Engineer: What surface does this binder cover? The target is a Streptomyces SsgA family regulator of sporulation and cell division, and the design is a 76-residue minibinder.

Target: MSSRTMPADPLAGDAPVPPEAWPTHLVNPQGLRAVYGAEPPPLTAVRLRQVTLHEDGPALTLRLDLPYPADPPRKWAAQGFDTVQTELAFTGLSALTLYGFGTEITADVTLTAAGDGVAVHVTAPETTVEAVARTVHLAALRAYAQE

Starting design: SKIVMDEILLVLQIDKNIWIEISLIEYSDGKKRKIVFQYFTGKPEDMNGDGIPILEVDADMSLEEVVKKAKKIVLN

Predicted complex (target, then binder):
């Protein structure tokens, strides 16, 4: 009987190859690793607080609320914080589209490689932001307690 | 006074198992904001533990004042 054990085949097991974790696109991901460890926070259904354009770069900054970590830094746990906010700064813009804007925007944010740079897609019912930049970095990472 | 916001400004690996964290701290009673320097030893995932304090300065302190304060710490 020539039945043989097949080696594990990720395609045969139907486990998709996951996309690169989004912090790998950042030039400075260490702050996220310090807060979230090996598991980055998802950028799905995140609150988009602010979109800022800067002539220097030119640059686009997105202010987002991130899920609070399950195992937060000890210095935060003592303070009763429940909210994490980040700013992602896209520098060296070569393309930018912004459709709509408003209050209480909940969006899906996707970072993908674009040649030697990075593309960002922000998708929400009333807001779309699309951009291509040379680099992206973590410009802010802060915690506080909401009212 | 109570801390109401902590912003991590920078996380930098300065040696194989040594990490510096720089944070901006805001307080409930309107005291001047502080910039706090700590270091951590170990792997990056260990940084959610206790840091070892290095230096604390007022956030609006001039560079000259920061250097003067740092010299006192080093020459201790």
């Amino acid at each position: 009987m020539s039945s043989r054990t097949m080696p594990a085949d990720p395609l045969a097991g139907d486990a998709p190859v996951p996309p690169e974790a989004w912090p790998t696109h950042l030039v400075n991901p260490q702050g996220l690793r310090a807060v979230y460890g090996a598991e980055p926070p998802p950028l799905t259904a995140v609150r988009l607080r602010q979109v800022t354009l800067h002539e220097d770069g030119p640059a686009l900054t997105l202010r987002l609320d991130l899920p609070y970590p399950a195992d937060p830094p000890r210095k935060w746990a003592a303070q009763g914080f429940d909210t994490v906010q980040t700013e992602l700064a896209f520098t060296g813009l070569s393309a930018l589209t912004l459709y709509g804007f408003g209050t209480e925007i909940t969006a899906d944010v996707t970072l993908t490689a674009a040649g030697d740079g990075v593309a960002v897609h922000v998708t929400a019912p009333e807001t779309t932001v699309e951009a291509v930049a040379r680099t992206v970095h973590l410009a802010a990472l802060r915690a506080y307690a909401q009212e | 006074s109570k801390i109401v916001m902590d912003e991590i400004l920078l996380v930098l690996q300065i040696d194989k198992n040594i990490w510096i964290e720089i944070s901006l701290i805001e307080y409930s009673d309107g005291k001047k904001r502080k910039i706090v320097f700590q270091y951590f030893t170990g792997k990056p995932e260990d940084m959610n533990g206790d840091g070892i304090p290095i230096l604390e300065v007022d956030a609006d302190m001039s560079l000259e004042e920061v250097v003067k304060k740092a010299k006192k710490i080093v020459l201790n």

Analyst: It covers an exposed strand of the target, two helical patches and the loops beside them, with its own first strand running along the target's. All structures and outcomes here come from computation, and none from experiment.

Engineer: The first candidate is Met5Arg+Asp6Glu+Asn48Ser. Binder Met5 rests against target Arg142 and Tyr144, Asp6 meets target Lys75, Trp76, Phe81 and Ala143, and Asn48 hydrogen-bonds to target Asp71 and Arg74.

Analyst: It ranks far worse than the start. Arg5 puts a positive charge beside target Arg142, Glu6 loses target Phe81, and Ser48 gives up the loop's hydrogen bonds. Repulsion and a looser loop may both contribute.

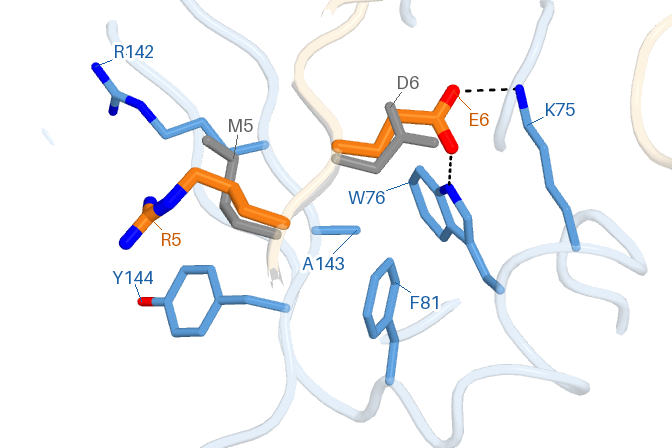
Asp6Glu and Met5Arg, with old side chains in gray, new ones in orange, and target residues including Lys75, Trp76 and Arg142 in blue. Each close-up shows one of several predicted models, with close polar atoms joined by dashes; a bond that most other predictions lack is treated as absent in the text.

Engineer: What about Asp6Asn+Glu7Ala+Asp50His? These acids form salt bridges with target Lys75, Arg142 and Arg74, respectively.

Analyst: The calculation disfavors it. Each replacement still touches its partner, and His50 hydrogen-bonds to target Arg74, but the salt bridges disappear. Removing so much negative charge probably suits this basic surface poorly.

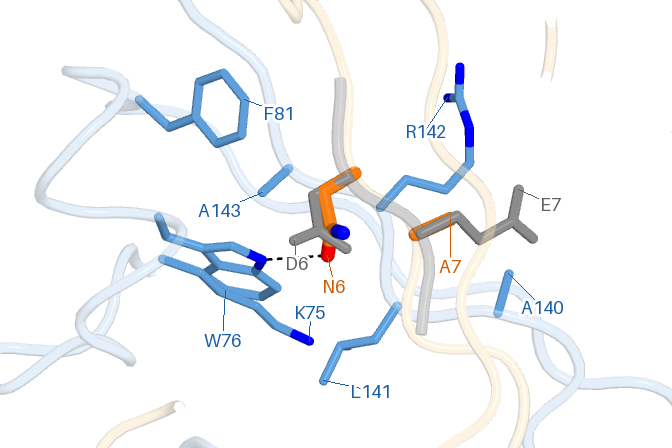
Asp6Asn and Glu7Ala beside target Lys75, Trp76 and Arg142.

Engineer: And Glu7Lys+Val11Pro+Pro44Lys? Glu7 pairs with target Arg142, Val11 covers target Gln30 and Gly31, and Pro44 grazes target Arg33 and Ala34.

Analyst: It is predicted to be strongly deleterious. Lys7 reaches target Glu87 but sits near the like charge of Arg142, and Pro11 loses target Gln30. Proline may also distort the strand. Lys44 gains contact with target Ala34, Val35 and Asp71, apparently without compensating.

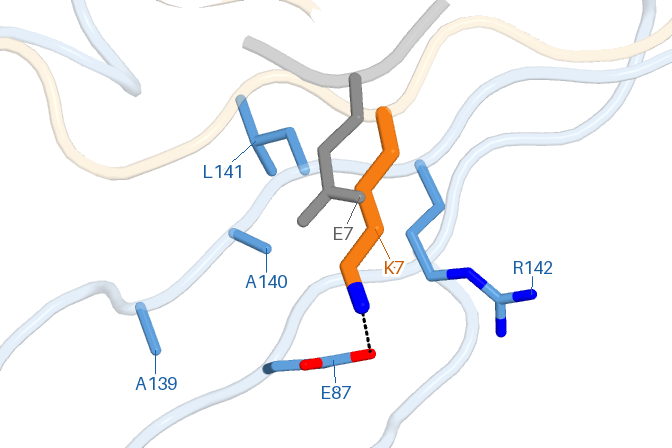
Glu7Lys with target Glu87, Ala140 and Arg142.

Engineer: Pro44Val+Asp50Pro changes two loop residues, one skimming target Arg33 and Ala34, the other salt-bridged to target Arg74.

Analyst: This ranks better and becomes the working design. Val44 settles against target Arg33 and Ala34, and binder Val11 also reaches that alanine. Pro50 leans on target Arg74 without a salt bridge. Closer packing on the helix may explain the gain, though neither mutation is tested alone.

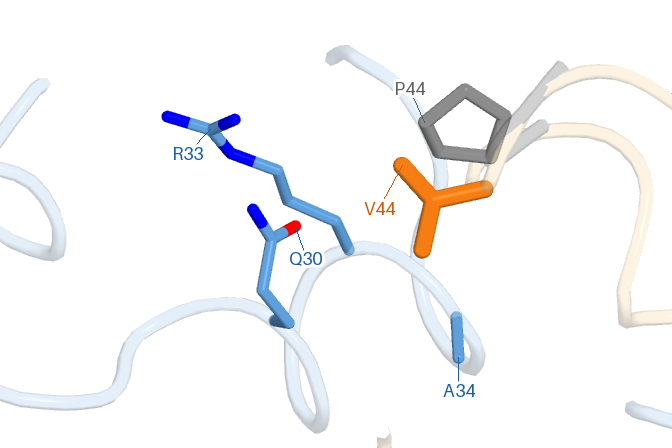
Pro44Val beside target Gln30, Arg33 and Ala34.

Engineer: How does Ile8Met+Val11Leu fare? In the first strand, Ile8 touches target Trp76 and pairs with the backbone of target Leu141, while Val11 covers target Gln30, Gly31 and Ala34.

Analyst: It ranks worse than the working design. Met8 keeps the backbone bond but trades target Trp76 for Gly31, and Leu11 retains only target Gln30. Both mutations remove beta-branched side chains, which generally favor strands and may fit better here.

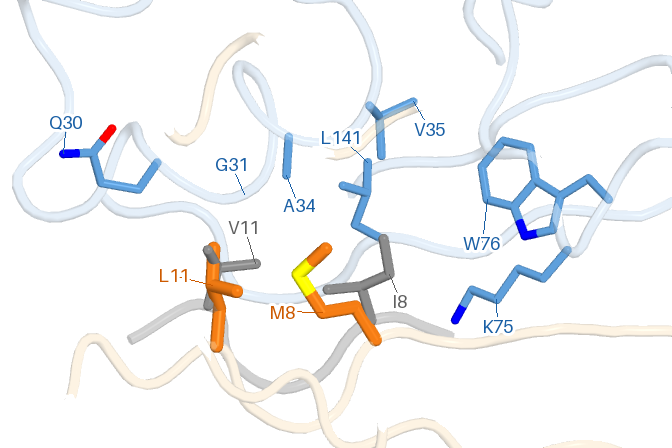
Ile8Met and Val11Leu among target Gln30, Gly31, Trp76 and Leu141.

Engineer: Consider Ile3Thr+Glu7Val. Ile3 lies against target Gln79, and Glu7 pairs with target Arg142.

Analyst: The calculation strongly disfavors it and cannot place the binder reliably, so its contacts are unknown. Losing the charge opposite target Arg142 is one plausible cause.

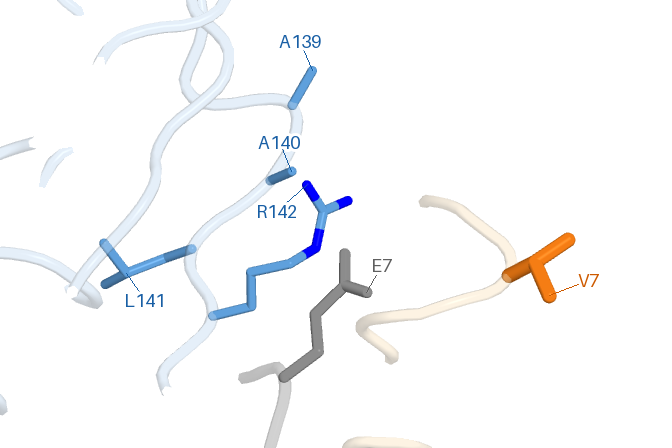
Glu7Val, laid onto the earlier design's pose, near target Ala140 and Arg142.

Engineer: What of Glu7Thr+Asn48Ile? That changes the same salt-bridging residue and the asparagine bonded to target Asp71 and Arg74.

Analyst: It is predicted to be deleterious. Thr7 hydrogen-bonds to target Arg142 and touches Ala140, while Ile48 keeps the backbone bond to target Arg74 but loses Asp71. A neutral hydroxyl may be a poor substitute for the acid, and isoleucine's side chain cannot hydrogen-bond.

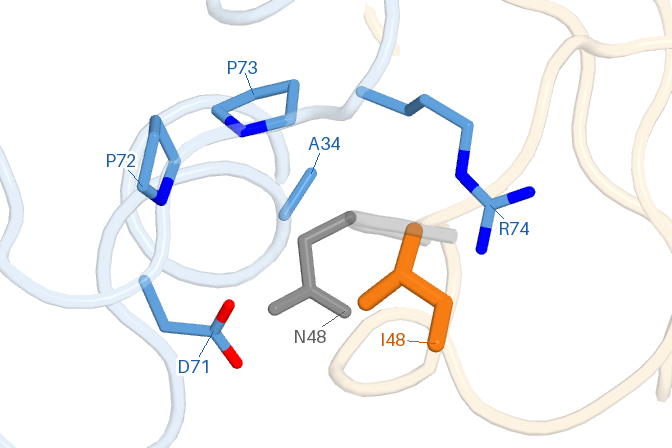
Asn48Ile beside target Asp71, Pro73 and Arg74.

Engineer: Next is Lys2Tyr+Met5Phe. Lys2 only brushes target Gln79, while Met5 lies on target Arg142 and Tyr144.

Analyst: This ranks far worse, with no dependable arrangement of the complex. A rigid ring might fit less readily than flexible methionine, but there are no contacts to confirm that.

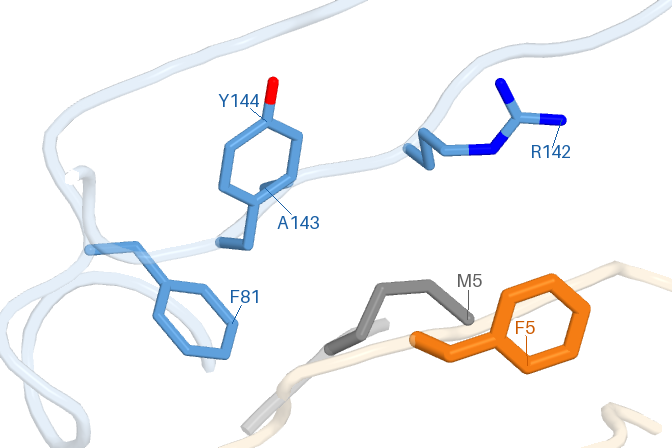
Met5Phe, laid onto the earlier design's pose, near target Arg142 and Tyr144.

Engineer: And Ile3Thr+Met5Trp+Asn48Glu? The old residues meet target Gln79, the Arg142 and Tyr144 patch, and Asp71 and Arg74, respectively.

Analyst: It is heavily disfavored. Thr3 gains a backbone hydrogen bond with target Gln79 and Trp5 keeps methionine's partners, but Glu48 hardly reaches the target. The lost loop bonds are a likely cost, perhaps because an acid is unwelcome near target Asp71.

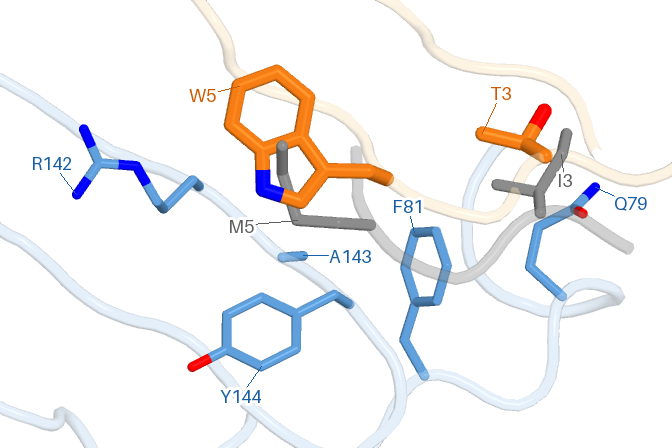
Met5Trp and Ile3Thr with target Gln79, Phe81, Arg142 and Tyr144.

Engineer: Take Ile8Val+Ile35Phe+Gly42Glu. Ile8 contacts target Trp76 and Leu141. Ile35, in the third strand, and Gly42, in a loop, have no consistent target contact.

Analyst: The combination is predicted to be beneficial and becomes the working design. Val8 loses target Trp76 but keeps its backbone bond to Leu141, and Phe35 and Glu42 still lack consistent contact. Binder Phe37 now lies against target Lys75, where Asp6 keeps only its salt bridge, and Val44 reaches target Gln30. The binder may seat differently, though the contacts do not single out a mutation.

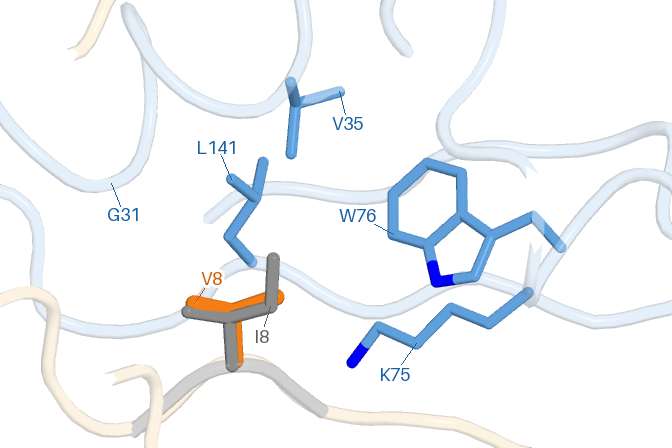
Ile8Val among target Val35, Trp76 and Leu141.

Engineer: What about Asp6Trp+Val11His+Pro50Gln? Asp6 bonds to target Lys75, Trp76 and Ala143, Val11 covers target Gln30, Gly31 and Ala34, and Pro50 touches target Arg74.

Analyst: It ranks far worse. Trp6 lies against target Lys75, Trp76 and Phe81 without aspartate's side-chain bonds, and Gln50 shifts to the backbone of target Lys75. Binder His11 and Val44 both lose target Ala34, suggesting a poorer fit on that helix.

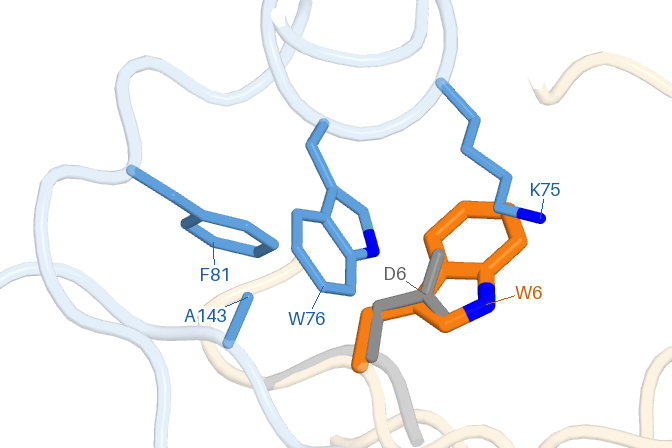
Asp6Trp beside target Lys75, Trp76, Phe81 and Ala143.

Engineer: Then Met5Ala+Val8Ala? Met5 covers target Arg142 and Tyr144, and Val8 pairs with target Leu141 through the backbone.

Analyst: The calculation disfavors it by a wide margin and leaves the binder's position uncertain. Alanines offer less packing surface and may make the first strand less stable.

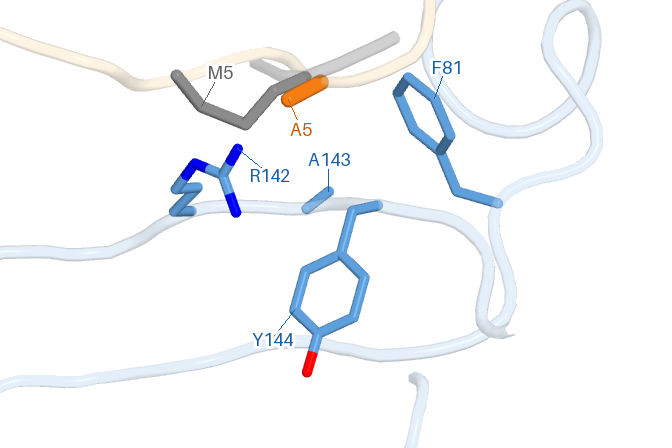
Met5Ala near target Phe81, Arg142 and Tyr144.

Engineer: How about Glu7Met+Glu21Asp+Val44Trp? The glutamates pair with target Arg142 and Lys75, respectively, and Val44 touches target Gln30, Arg33 and Ala34.

Analyst: It is predicted to be strongly deleterious. Asp21 keeps its salt bridge, Met7 cannot make one, and Trp44 retains only target Ala34. Binder Trp19 also loses target Gln30. Both the missing charge and extra bulk at the helix could matter.

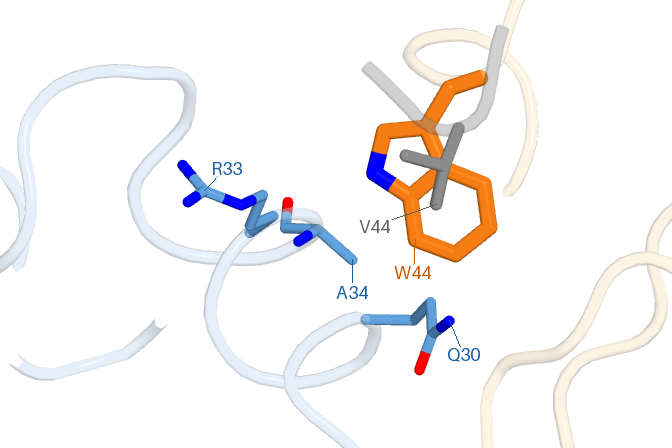
Val44Trp near target Gln30, Arg33 and Ala34, with the old binder laid onto the new pose.

Engineer: And Asp6Trp+Glu45Asp? Asp6 has its bonds to target Lys75, Trp76 and Ala143, and Glu45 rests on target Arg33, Gly37 and Ala38.

Analyst: This is predicted to be about neutral, so the working design stays. Trp6 keeps the backbone bond and covers target Lys75, Trp76 and Phe81. Asp45 gains a salt bridge with target Arg33, and binder Tyr39 hydrogen-bonds to target Lys75. These may offset aspartate's lost bonds, which suggests that the earlier Asp6Trp candidate suffered from its accompanying mutations.

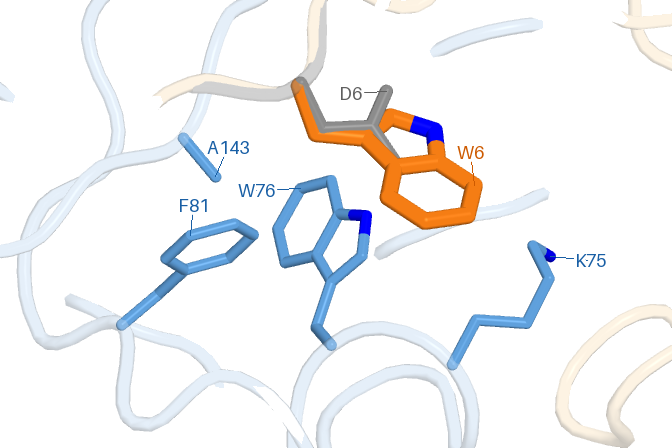
Asp6Trp with target Lys75, Trp76, Phe81 and Ala143.

Engineer: Asp6Glu+Glu21Asp+Tyr39Ile surrounds target Lys75. Both acids pair with it, and Tyr39 makes glancing contact.

Analyst: That ranks far worse, although the salt bridges survive. Glu6 loses target Trp76 and Phe81, Ile39 has no lasting contact, and binder Asn48 loses its backbone bond to target Arg74. Side-chain fit seems to matter as well as charge.

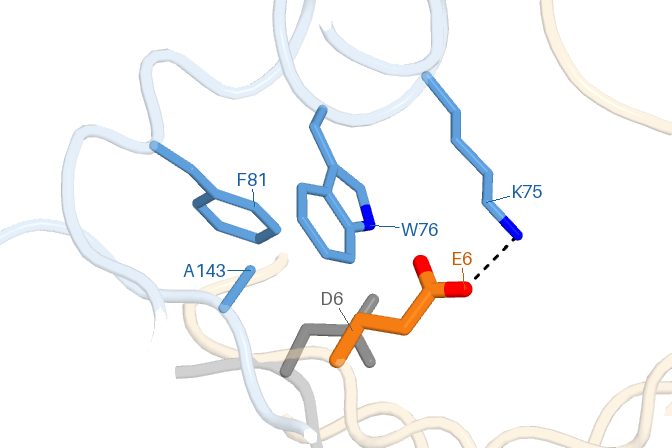
Asp6Glu beside target Lys75, Trp76 and Phe81.

Engineer: What happens with Val4Tyr+Glu21Gln+Val44Thr? Val4 skims target Phe81 and Ala143 through Ala145, Glu21 pairs with target Lys75, and Val44 sits on target Gln30, Arg33 and Ala34.

Analyst: It is strongly disfavored, and no trustworthy placement emerges. Added bulk, lost charge or a polar group at a packing site could each be responsible.

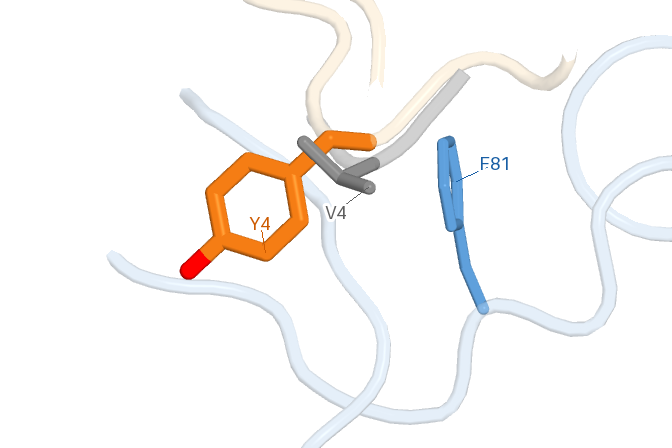
Val4Tyr beside target Phe81.

Engineer: And Met5Pro+Glu7Arg+Glu45His? Met5 and Glu7 both meet target Arg142, while Glu45 touches target Arg33, Gly37 and Ala38.

Analyst: This ranks far worse, with the modelled complex too uncertain to read. Proline probably disrupts the strand, and Arg7 would be expected to repel target Arg142.

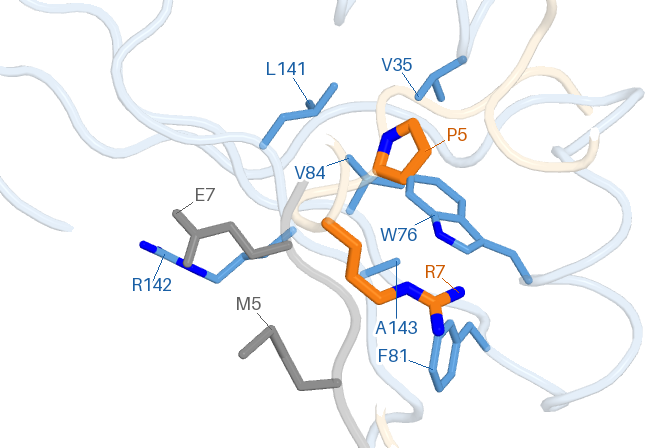
Glu7Arg and Met5Pro, laid onto the earlier design's pose, near target Leu141, Arg142 and Ala143.

Engineer: Which design is best overall?

Analyst: The one carrying Pro44Val+Asp50Pro and Ile8Val+Ile35Phe+Gly42Glu. It ranks far better than the start, and its interface is predicted with confidence.

Final design: SKIVMDEVLLVLQIDKNIWIEISLIEYSDGKKRKFVFQYFTEKVEDMNGPGIPILEVDADMSLEEVVKKAKKIVLN

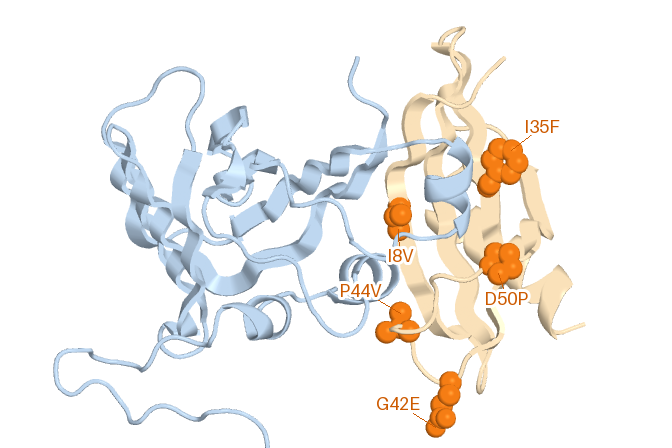
The final complex, with the target pale blue, the binder pale orange, and side chains that differ from the start as orange spheres.

Engineer: So what does this target want from a binder?

Analyst: The predictions favor a strand whose positions 6 and 8 pair with the backbone of target Ala143 and Leu141. Along it they favor flexible Met5 against target Arg142 and Tyr144, acidic Glu7 opposite that arginine, and compact valines at 8 and 11. Binder Asp6 suits target Lys75 and Trp76, though tryptophan is tolerated there alongside Glu45Asp.

Beyond that strand, the favored design surrounds target Lys75 with binder Glu21, Ser23 and Phe37. Its loop places a small hydrophobic Val44 by target Ala34, a hydrogen-bonding Asn48 at target Asp71 and Arg74, and Pro50 against that arginine, where a salt bridge appears dispensable.

Because mutations come in groups, each preference is an inference. With that limit, the predictions argue against positive charge near target Arg142, proline in the binder's first strand, larger residues at binder positions 11 and 44, and replacing binder Met5, Glu7, Glu21 or Asn48.